# Mutations in an antibody Fv against a colicin E3-like ribonuclease domain

The target was a colicin E3-like ribonuclease domain-containing protein from Pseudomonadota.

Target sequence: MRMAYCPAPRTLRGFPKATKVVPKTPIQGGGLRKRWKDVDGTIYEWDYAHGRVEKYDSQGHHQGEFDP

Starting Fv, numbered sequentially along each chain: VH: EVQLVQSGAEVKKPGASVKVSCKASGYTFTDYWMHWVRQAPGQGLEWIGGIDPDDGATIYRRKFQGRVTMTADTSTSTVYMELSSLRSEDTAVYYCARKDIGFYGYWGQGTLVTVSS VL: DVQVTQSPSSLSASVGDRVTITCRSSQSLLDNKGINWLSWYLHKPGKAPQLLIYEASNRASGVPDRFSGSGSGTDFTLTISSLQPEDFATYYCMQSNNTPITFGQGTKVEIK

Predicted starting complex, target first:
């Protein structure tokens, strides 16, 4: 089954105080993941294959995948 | 109906710069990265880099870092690739390609850049 | 950098022949979610490359059934089950698991 391409949203509705920051993480497939930073230092990065965000705490620890 | 239309052929001297355009239509321009790939005569395909038109983020293959600049103009749905300090080995056909997850489903028609003394 | 190497570099074949082209990667292209980041392209002089196969085995829209892709990890194969006149071209594999994105050196398929 082919995974559908999920374009990144303009904003994260589930995390309304998060703002876009300079992307750093390479995507498998080429490019950089869209990246937002919340007021507490939490990082969200877009998953183009699944249409969700990967959440990382301020120290870079992966916290899971969440709906935007 | 996705189309990528590139600017015409260029002839340049060593040391000059060239700027190739790629105009996109038939899809939401800011949703997809645009990548650039070239093919020198008698050679295979070589990835140069890419740009995200949504925020202007770029990635460049290391050998081109410092010589290549990619920009996007959302008002015209056009991506540009500028290559400076041209050498004869930069003679190639340059393609833009729209990146899906990990492959290029749509390509521009190619732009021949010839660098000769 | 991840190198991908094609074999053969060229071949001669007749219409109707079965053609097999291999692509070997210096590192596994299989990710932790089971996706192989390998695609195949057809390229004719004066034309843009054309996507044939993505994610190792998925045929792109509009690509005839005679084209199939197989393999996983480091070893991949493009098969043309019955070569047609329009299939004489150069074929490229491409890995997109790691930046920089890299192509095989190409396999030129010529009419015998």
């Amino acid at each position: 089954m082919r995974m559908a391409y999920c374009p990144a949203p303009r904003t994260l509705r589930g995390f309304p105080k998060a703002t876009k920051v300079v992307p750093k993480t390479p995507i498998q497939g080429g490019g950089l993941r869209k990246r937002w930073k919340d007021v507490d230092g939490t990082i969200y990065e877009w998953d183009y294959a699944h249409g969700r965000v990967e959440k990382y705490d301020s120290q870079g620890h992966h916290q899971g995948e969440f709906d935007p | 109906e996705v189309q990528l239309v590139q600017s015409g052929a260029e002839v340049k001297k060593p040391g000059a710069s060239v700027k190739v355009s790629c105009k996109a239509s038939g899809y939401t321009f800011t949703d997809y990265w645009m990548h650039w790939v070239r093919q020198a005569p008698g050679q295979g395909l070589e990835w140069i880099g890419g740009i995200d038109p949504d925020d202007g983020a770029t990635i460049y293959r290391r050998k081109f870092q410092g010589r290549v600049t990619m920009t996007a103009d959302t008002s015209t749905s056009t991506v540009y690739m500028e290559l400076s300090s041209l050498r004869s080995e930069d003679t190639a056909v340059y393609y833009c390609a729209r990146k899906d997850i990990g492959f290029y489903g749509y390509w521009g028609q190619g732009t021949l850049v010839t660098v000769s003394s | 950098d991840v190198q991908v190497t094609q074999s053969p570099s060229s071949l001669s074949a007749s219409v109707g022949d079965r053609v097999t082209i291999t692509c070997r990667s210096s590192q596994s292209l299989l990710d932790n979610k089971g996706i192989n980041w390998l695609s195949w392209y057809l390229h004719k002089p004066g034309k843009a490359p054309q996507l044939l196969i993505y994610e190792a085995s998925n045929r792109a829209s509009g690509v005839p059934d005679r084209f199939s892709g197989s393999g996983s990890g480091t070893d991949f194969t493009l098969t043309i089950s019955s070569l047609q006149p329009e299939d004489f071209a150069t074929y490229y594999c491409m890995q997109s698991n790691n930046t920089p994105i890299t192509f095989g050196q190409g396999t030129k398929v010529e009419i015998k």

Nothing was measured: all structures and effects on binding were computational predictions.

## Charged contacts and the target's Q28–L32 loop

Trial 1 changed heavy D to I at position 54 and heavy D to S at position 100, and ranked worse than the starting design. Heavy D54 had formed salt bridges with target K20 and K34, while heavy D100 had paired with target R2 and rested against target Y5. The variant could not be placed reliably. Removing acids that faced basic residues was a plausible cost.

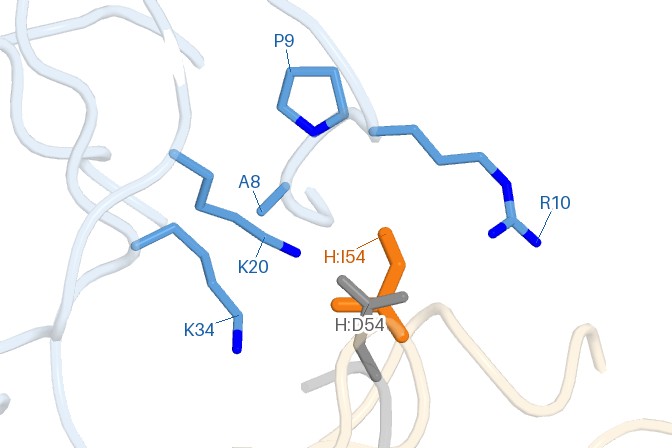
Heavy D to I at position 54 near target R10, K20 and K34, with the old side chain gray, the new one orange and target residues blue. Throughout, dashed lines are the polar contacts of just the one model drawn; the text follows the consensus of the predictions, so the two can differ.

In trial 2, heavy A to D at position 57 with light K to F at position 33 ranked far worse. Heavy A57 had grazed target P23 and L32, a nonpolar patch probably ill suited to aspartate. Light K33 had lain against target H50 and formed salt bridges with target D47 and E65, which phenylalanine could not make. No dependable pose emerged to distinguish these explanations.

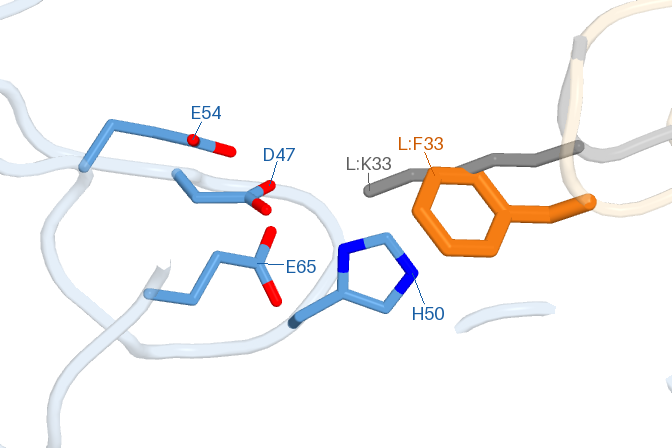
Light K to F at position 33, with target D47, H50 and E65.

Trial 3 combined light W to F at position 37 with light N to L at position 97, and ranked better. The smaller ring kept the tryptophan's packing on target Q28 and G29, and leucine replaced a hydrogen bond to Q28 with packing. Light K33 also gained a hydrogen bond to target H50. Nonpolar contact apparently sufficed on this side of the loop. Both mutations were carried into the running best.

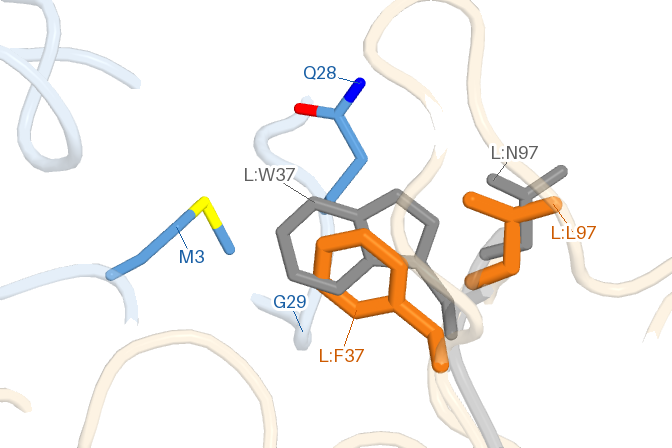
Light W to F at position 37 and N to L at position 97, with target M3, Q28 and G29.

Heavy Y to L at position 32 and heavy I to L at position 59 ranked far worse in trial 4. Heavy Y32 had packed against target Y5, and heavy I59 against target G30, G31 and L32. The new pose was uncertain, but the fit may have depended on a flat ring, on isoleucine's branching, or on both.

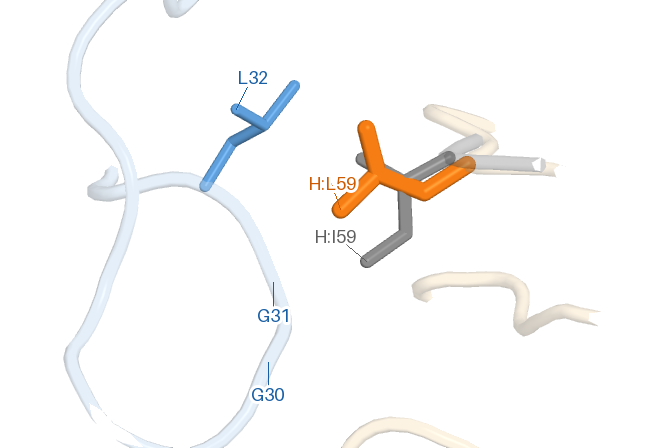
Heavy I to L at position 59, with target G30, G31 and L32.

Trial 5, heavy K to F at position 99 with light Y to E at position 54, ranked far worse. Heavy K99 had lain along target G29 and G30, and the framework residue light Y54 had both packed against and hydrogen-bonded to target R2. No reliable pose resulted. A rigid ring may have crowded the glycines, or glutamate may have replaced tyrosine poorly despite complementing arginine's charge.

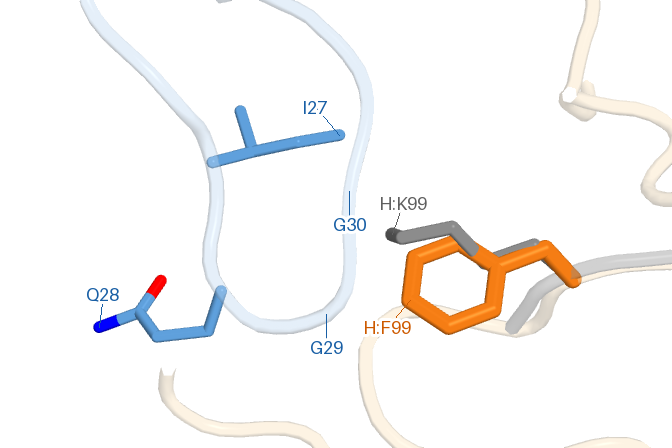
Heavy K to F at position 99, with target I27 through G30.

Trial 6 introduced heavy D to T at position 55 and heavy D to G at position 100, and ranked worse. At heavy 55, a salt bridge with target K34 dwindled to a marginal contact. Heavy G100 lost the bridge to target R2 and most of the packing on target Y5. New packing of heavy A57 on target P23 apparently did not compensate.

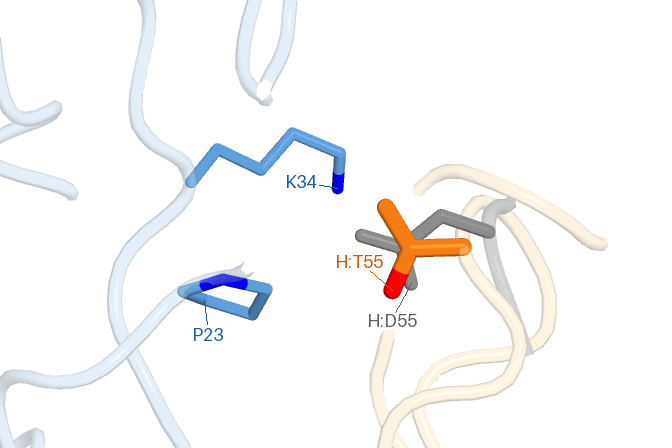
Heavy D to T at position 55, with target P23 and K34.

With heavy K to S at position 99 and light T to N at position 99, trial 7 ranked worse. The lysine had packed against target G29 and G30, whereas the threonine had only brushed G30. The variant's placement was too uncertain for contacts to explain the result.

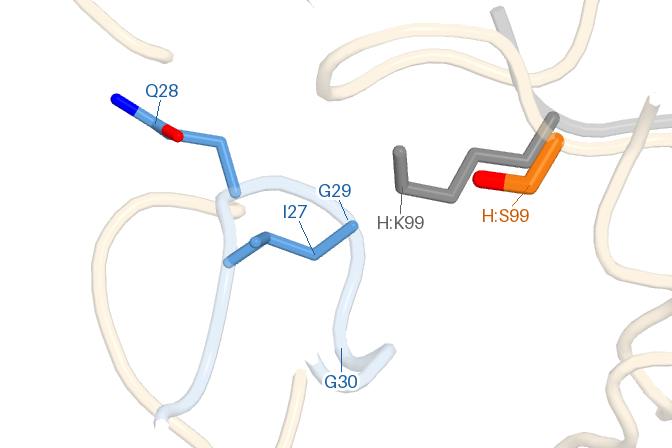
Heavy K to S at position 99, with target I27 through G30.

## Around target H50, M3 and Y5

Trial 8 paired light K to R at position 33 with light I to A at position 101, and ranked better. Arginine kept the packing on target H50 but lost lysine's hydrogen bond to it and the salt bridge with target D47. Alanine grazed target G29, where isoleucine had also reached G30.

Elsewhere, heavy K99 gained a hydrogen bond to the target Q28 backbone, and light F37 met target M3. Heavy D55 lost its bridge to target K34, and light S96 and L97 lost packing on target G29 and Q28, respectively. The smaller alanine may have let the loop settle differently, though neither mutation was isolated. Both entered the running best.

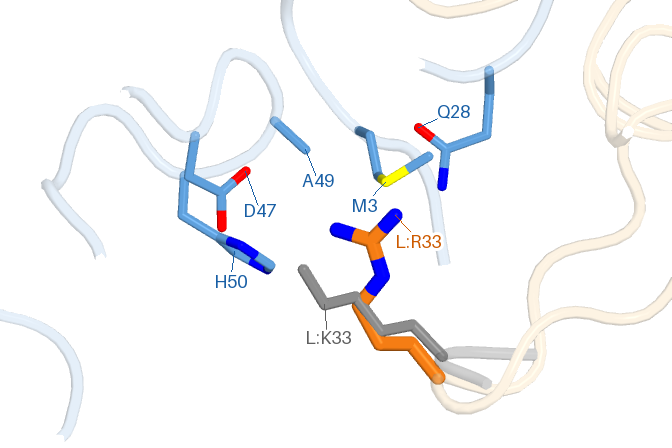
Light K to R at position 33, with target Q28, D47 and H50.

In trial 9, heavy Y to F at position 104 and light R to Y at position 33 ranked about the same as the running best and were not kept. Heavy 104 lost its faint contact with target G29, while light Y33 stayed against target H50 and hydrogen-bonded to target E65. Heavy K99 gained a hydrogen bond to the target G30 backbone, but light N58 left target R2. Gains and losses may have cancelled.

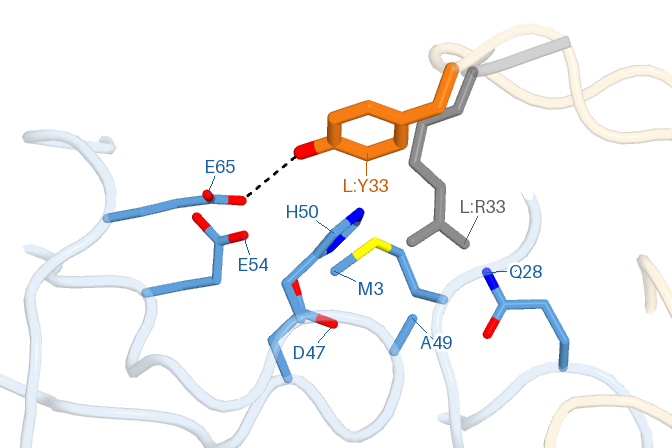
Light R to Y at position 33, with target D47, H50 and E65.

Trial 10 changed heavy W to Y at position 33 and light R to F at position 33, and ranked worse. Tryptophan had covered target G31 and L32; tyrosine covered I27 and G31 and hydrogen-bonded to the L32 backbone. Light F33 preserved the packing on target H50, but light F37 lost target M3. The broader tryptophan ring may have suited the loop better.

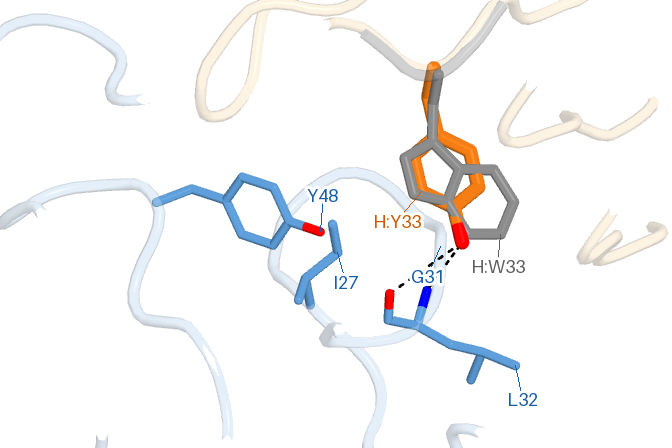
Heavy W to Y at position 33, with target I27, G31 and L32.

Heavy D to S at position 100 with heavy Y to Q at position 104 ranked far worse in trial 11. Serine scarcely reached target Y5, against which aspartate had packed, and glutamine, like tyrosine, only skimmed target G29. The pose shifted: heavy W33 gained a hydrogen bond to the target L32 backbone, but heavy I101 lost target Y5, and light I35 and F37 lost target M3. The original residues may have helped to position heavy CDR3.

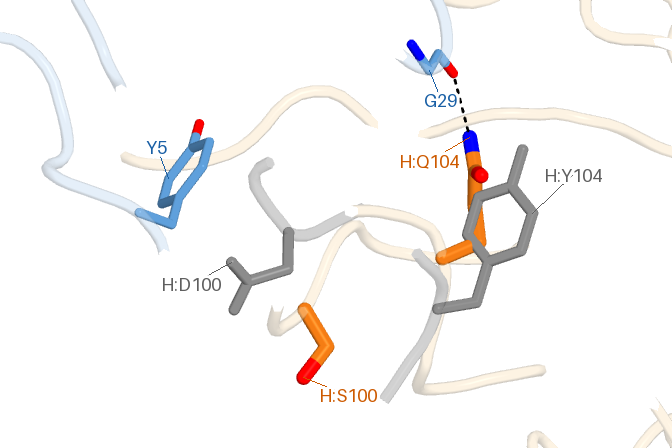
Heavy D to S at position 100 and Y to Q at position 104, with target Y5 and G29.

Trial 12, light R to P at position 33 with light I to K at position 35, ranked roughly level with the running best, which was retained. Proline gave up contact with target H50, and light N58 left target R2. Lysine packed against target M3 as isoleucine had, adding a hydrogen bond to the target M1 backbone. The H50 contact therefore seemed dispensable or replaceable.

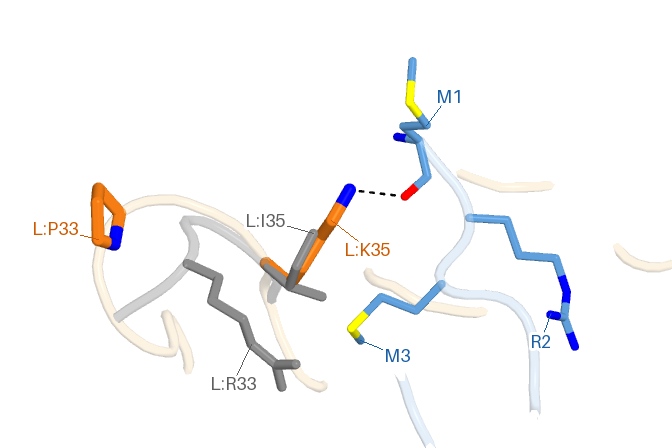
Light R to P at position 33 and I to K at position 35 near target M1, R2 and M3, with the old binder laid onto the new pose.

## Target K34 and the flanks of the glycine loop

Trial 13 combined heavy D to G at position 55 with heavy K to S at position 99, and ranked far better. Aspartate had only brushed target P23 and K34, while lysine had hydrogen-bonded to the target Q28 backbone and packed against G29 and G30. Neither replacement touched the target consistently. Instead, heavy W33 gained a hydrogen bond to the target L32 backbone, heavy W47 packed against target G30, and heavy D54 added a backbone hydrogen bond with target K34. Light R33 and N58 lost their packing on target H50 and R2, respectively.

Smaller side chains plausibly let the target sit closer to the heavy chain. Because the same serine had ranked worse in trial 7, its effect may have depended on its surroundings or been masked by its partner mutation. Heavy G55 and S99 joined the running best.

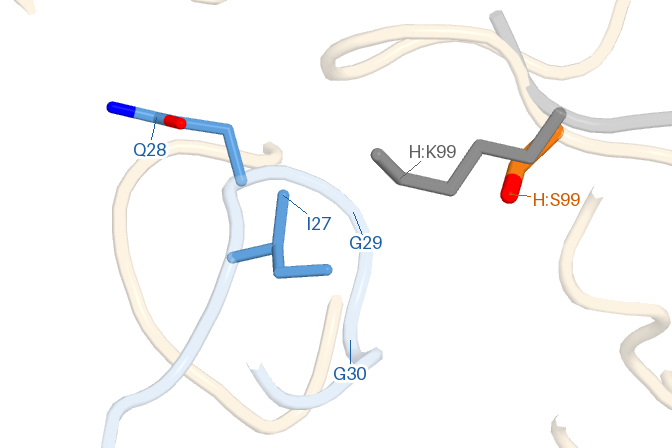
Heavy K to S at position 99, with target I27 through G30.

In trial 14, heavy T to L at position 30 and light F to H at position 37 left the ranking essentially unchanged and were not adopted. Leucine turned a glancing contact with target R10 into packing, and heavy D31 gained a salt bridge to that arginine. Histidine kept contact with target Q28 but lost M3, perhaps offsetting those gains.

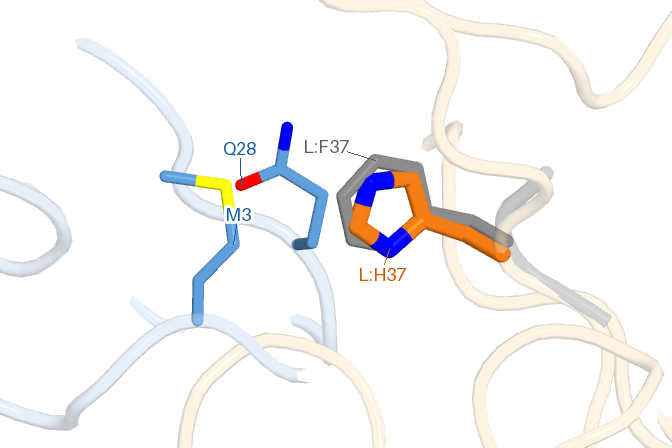
Light F to H at position 37, with target M3 and Q28.

Trial 15 introduced heavy Y to L at position 32 and heavy D to Y at position 54, and ranked far worse. It removed the ring against target Y5 and the acid bridging target K20 and K34, and yielded no trustworthy pose. This agreed with trials 1 and 4, although neither position was mutated alone.

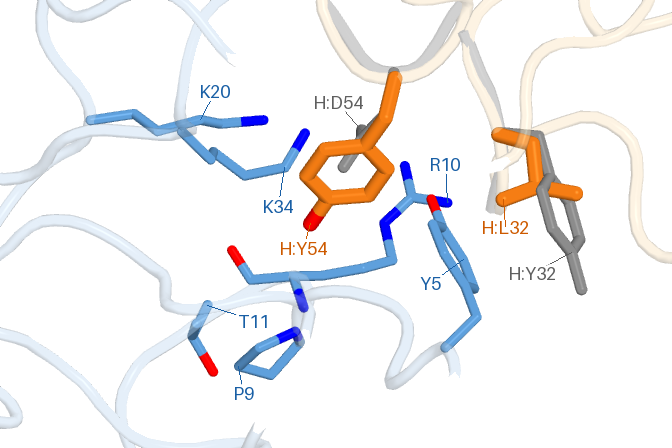
Heavy D to Y at position 54 and Y to L at position 32 near target Y5, K20 and K34, with the variant laid onto the earlier design's pose.

Light R to F at position 33 with light F to L at position 37 ranked far worse in trial 16. Arginine's faint contacts with target M3, Q28, A49 and H50 gave way to no stable contact, and leucine kept target Q28 but lost M3. These changes did not explain the size of the drop, since trial 14 had also lost M3. A flat ring at light 37 may have mattered.

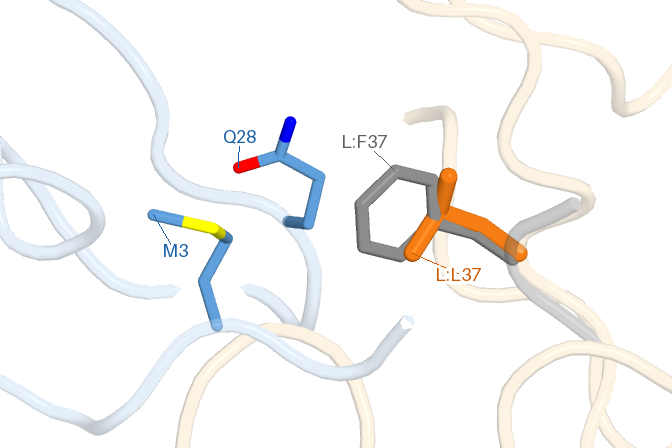
Light F to L at position 37, with target M3 and Q28.

Trial 17 reverted heavy G to D at position 55 and light A to I at position 101, and ranked far worse. Aspartate gained only a slight contact with target K34, and isoleucine brushed target G30 as well as G29. Light Y54 re-engaged target R2, but the contacts gained by heavy W33, W47 and D54 in trial 13 disappeared. Heavy S99 was still present, suggesting that this arrangement also required a small residue at one or both reverted sites.

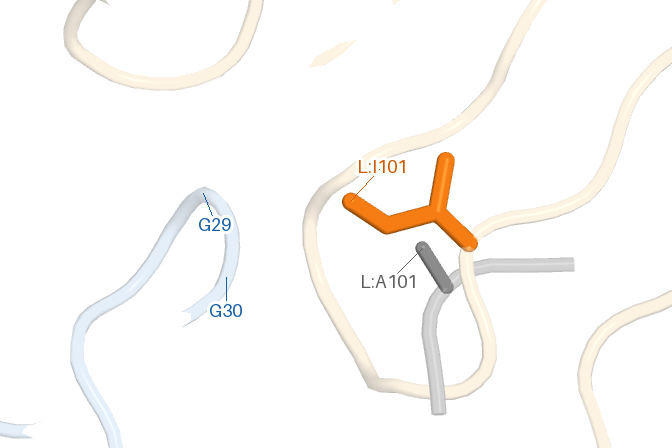
Light A to I at position 101, with target G29 and G30.

## The interface as a whole

The best design overall came from trial 13 and ranked far better than the start, with a confidently predicted interface. It carried heavy G55 and S99 and light R33, F37, L97 and A101.

Final Fv: VH: EVQLVQSGAEVKKPGASVKVSCKASGYTFTDYWMHWVRQAPGQGLEWIGGIDPDGGATIYRRKFQGRVTMTADTSTSTVYMELSSLRSEDTAVYYCARSDIGFYGYWGQGTLVTVSS VL: DVQVTQSPSSLSASVGDRVTITCRSSQSLLDNRGINFLSWYLHKPGKAPQLLIYEASNRASGVPDRFSGSGSGTDFTLTISSLQPEDFATYYCMQSLNTPATFGQGTKVEIK

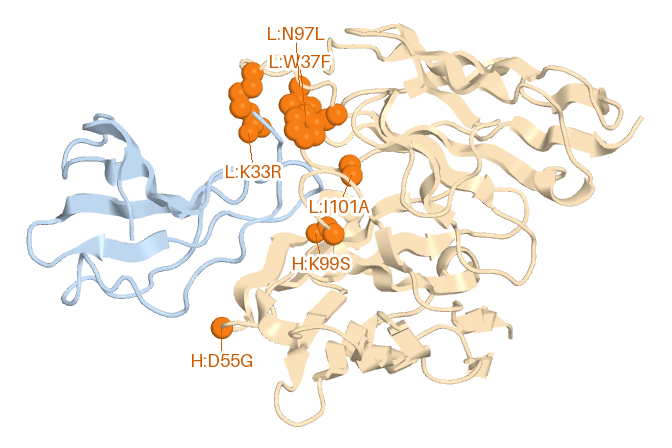
The whole final complex, with the target pale blue, the binder pale orange and side chains that differ from the start as orange spheres.

The predictions favored a binder that closely enclosed the target's Q28–L32 loop. Heavy W33, H35, W47 and Y104 lined it with rings, heavy I59 supplied branched nonpolar packing, and heavy G102 and light S96 made backbone hydrogen bonds. Acids at heavy 52 and 54 met target K34, with heavy D54 also reaching target K20. Around target M3 and Y5, the favored residues were rings at heavy 32 and light 37, aspartates at heavy 31 and 100, isoleucine at heavy 101 and a side chain with aliphatic length at light 35.

The predictions also favored small residues in combination at heavy 55, heavy 99 and light 101, apparently so that their neighbors could engage the target. Salt bridges to target R2, D47 and E65 were dispensable. The changes to avoid, each inferred from paired mutations, were replacing heavy Y32, W33, D54 or D100, placing a bulky ring at heavy 99 or an acid at heavy 57, and introducing phenylalanine at light 33 or leucine at light 37.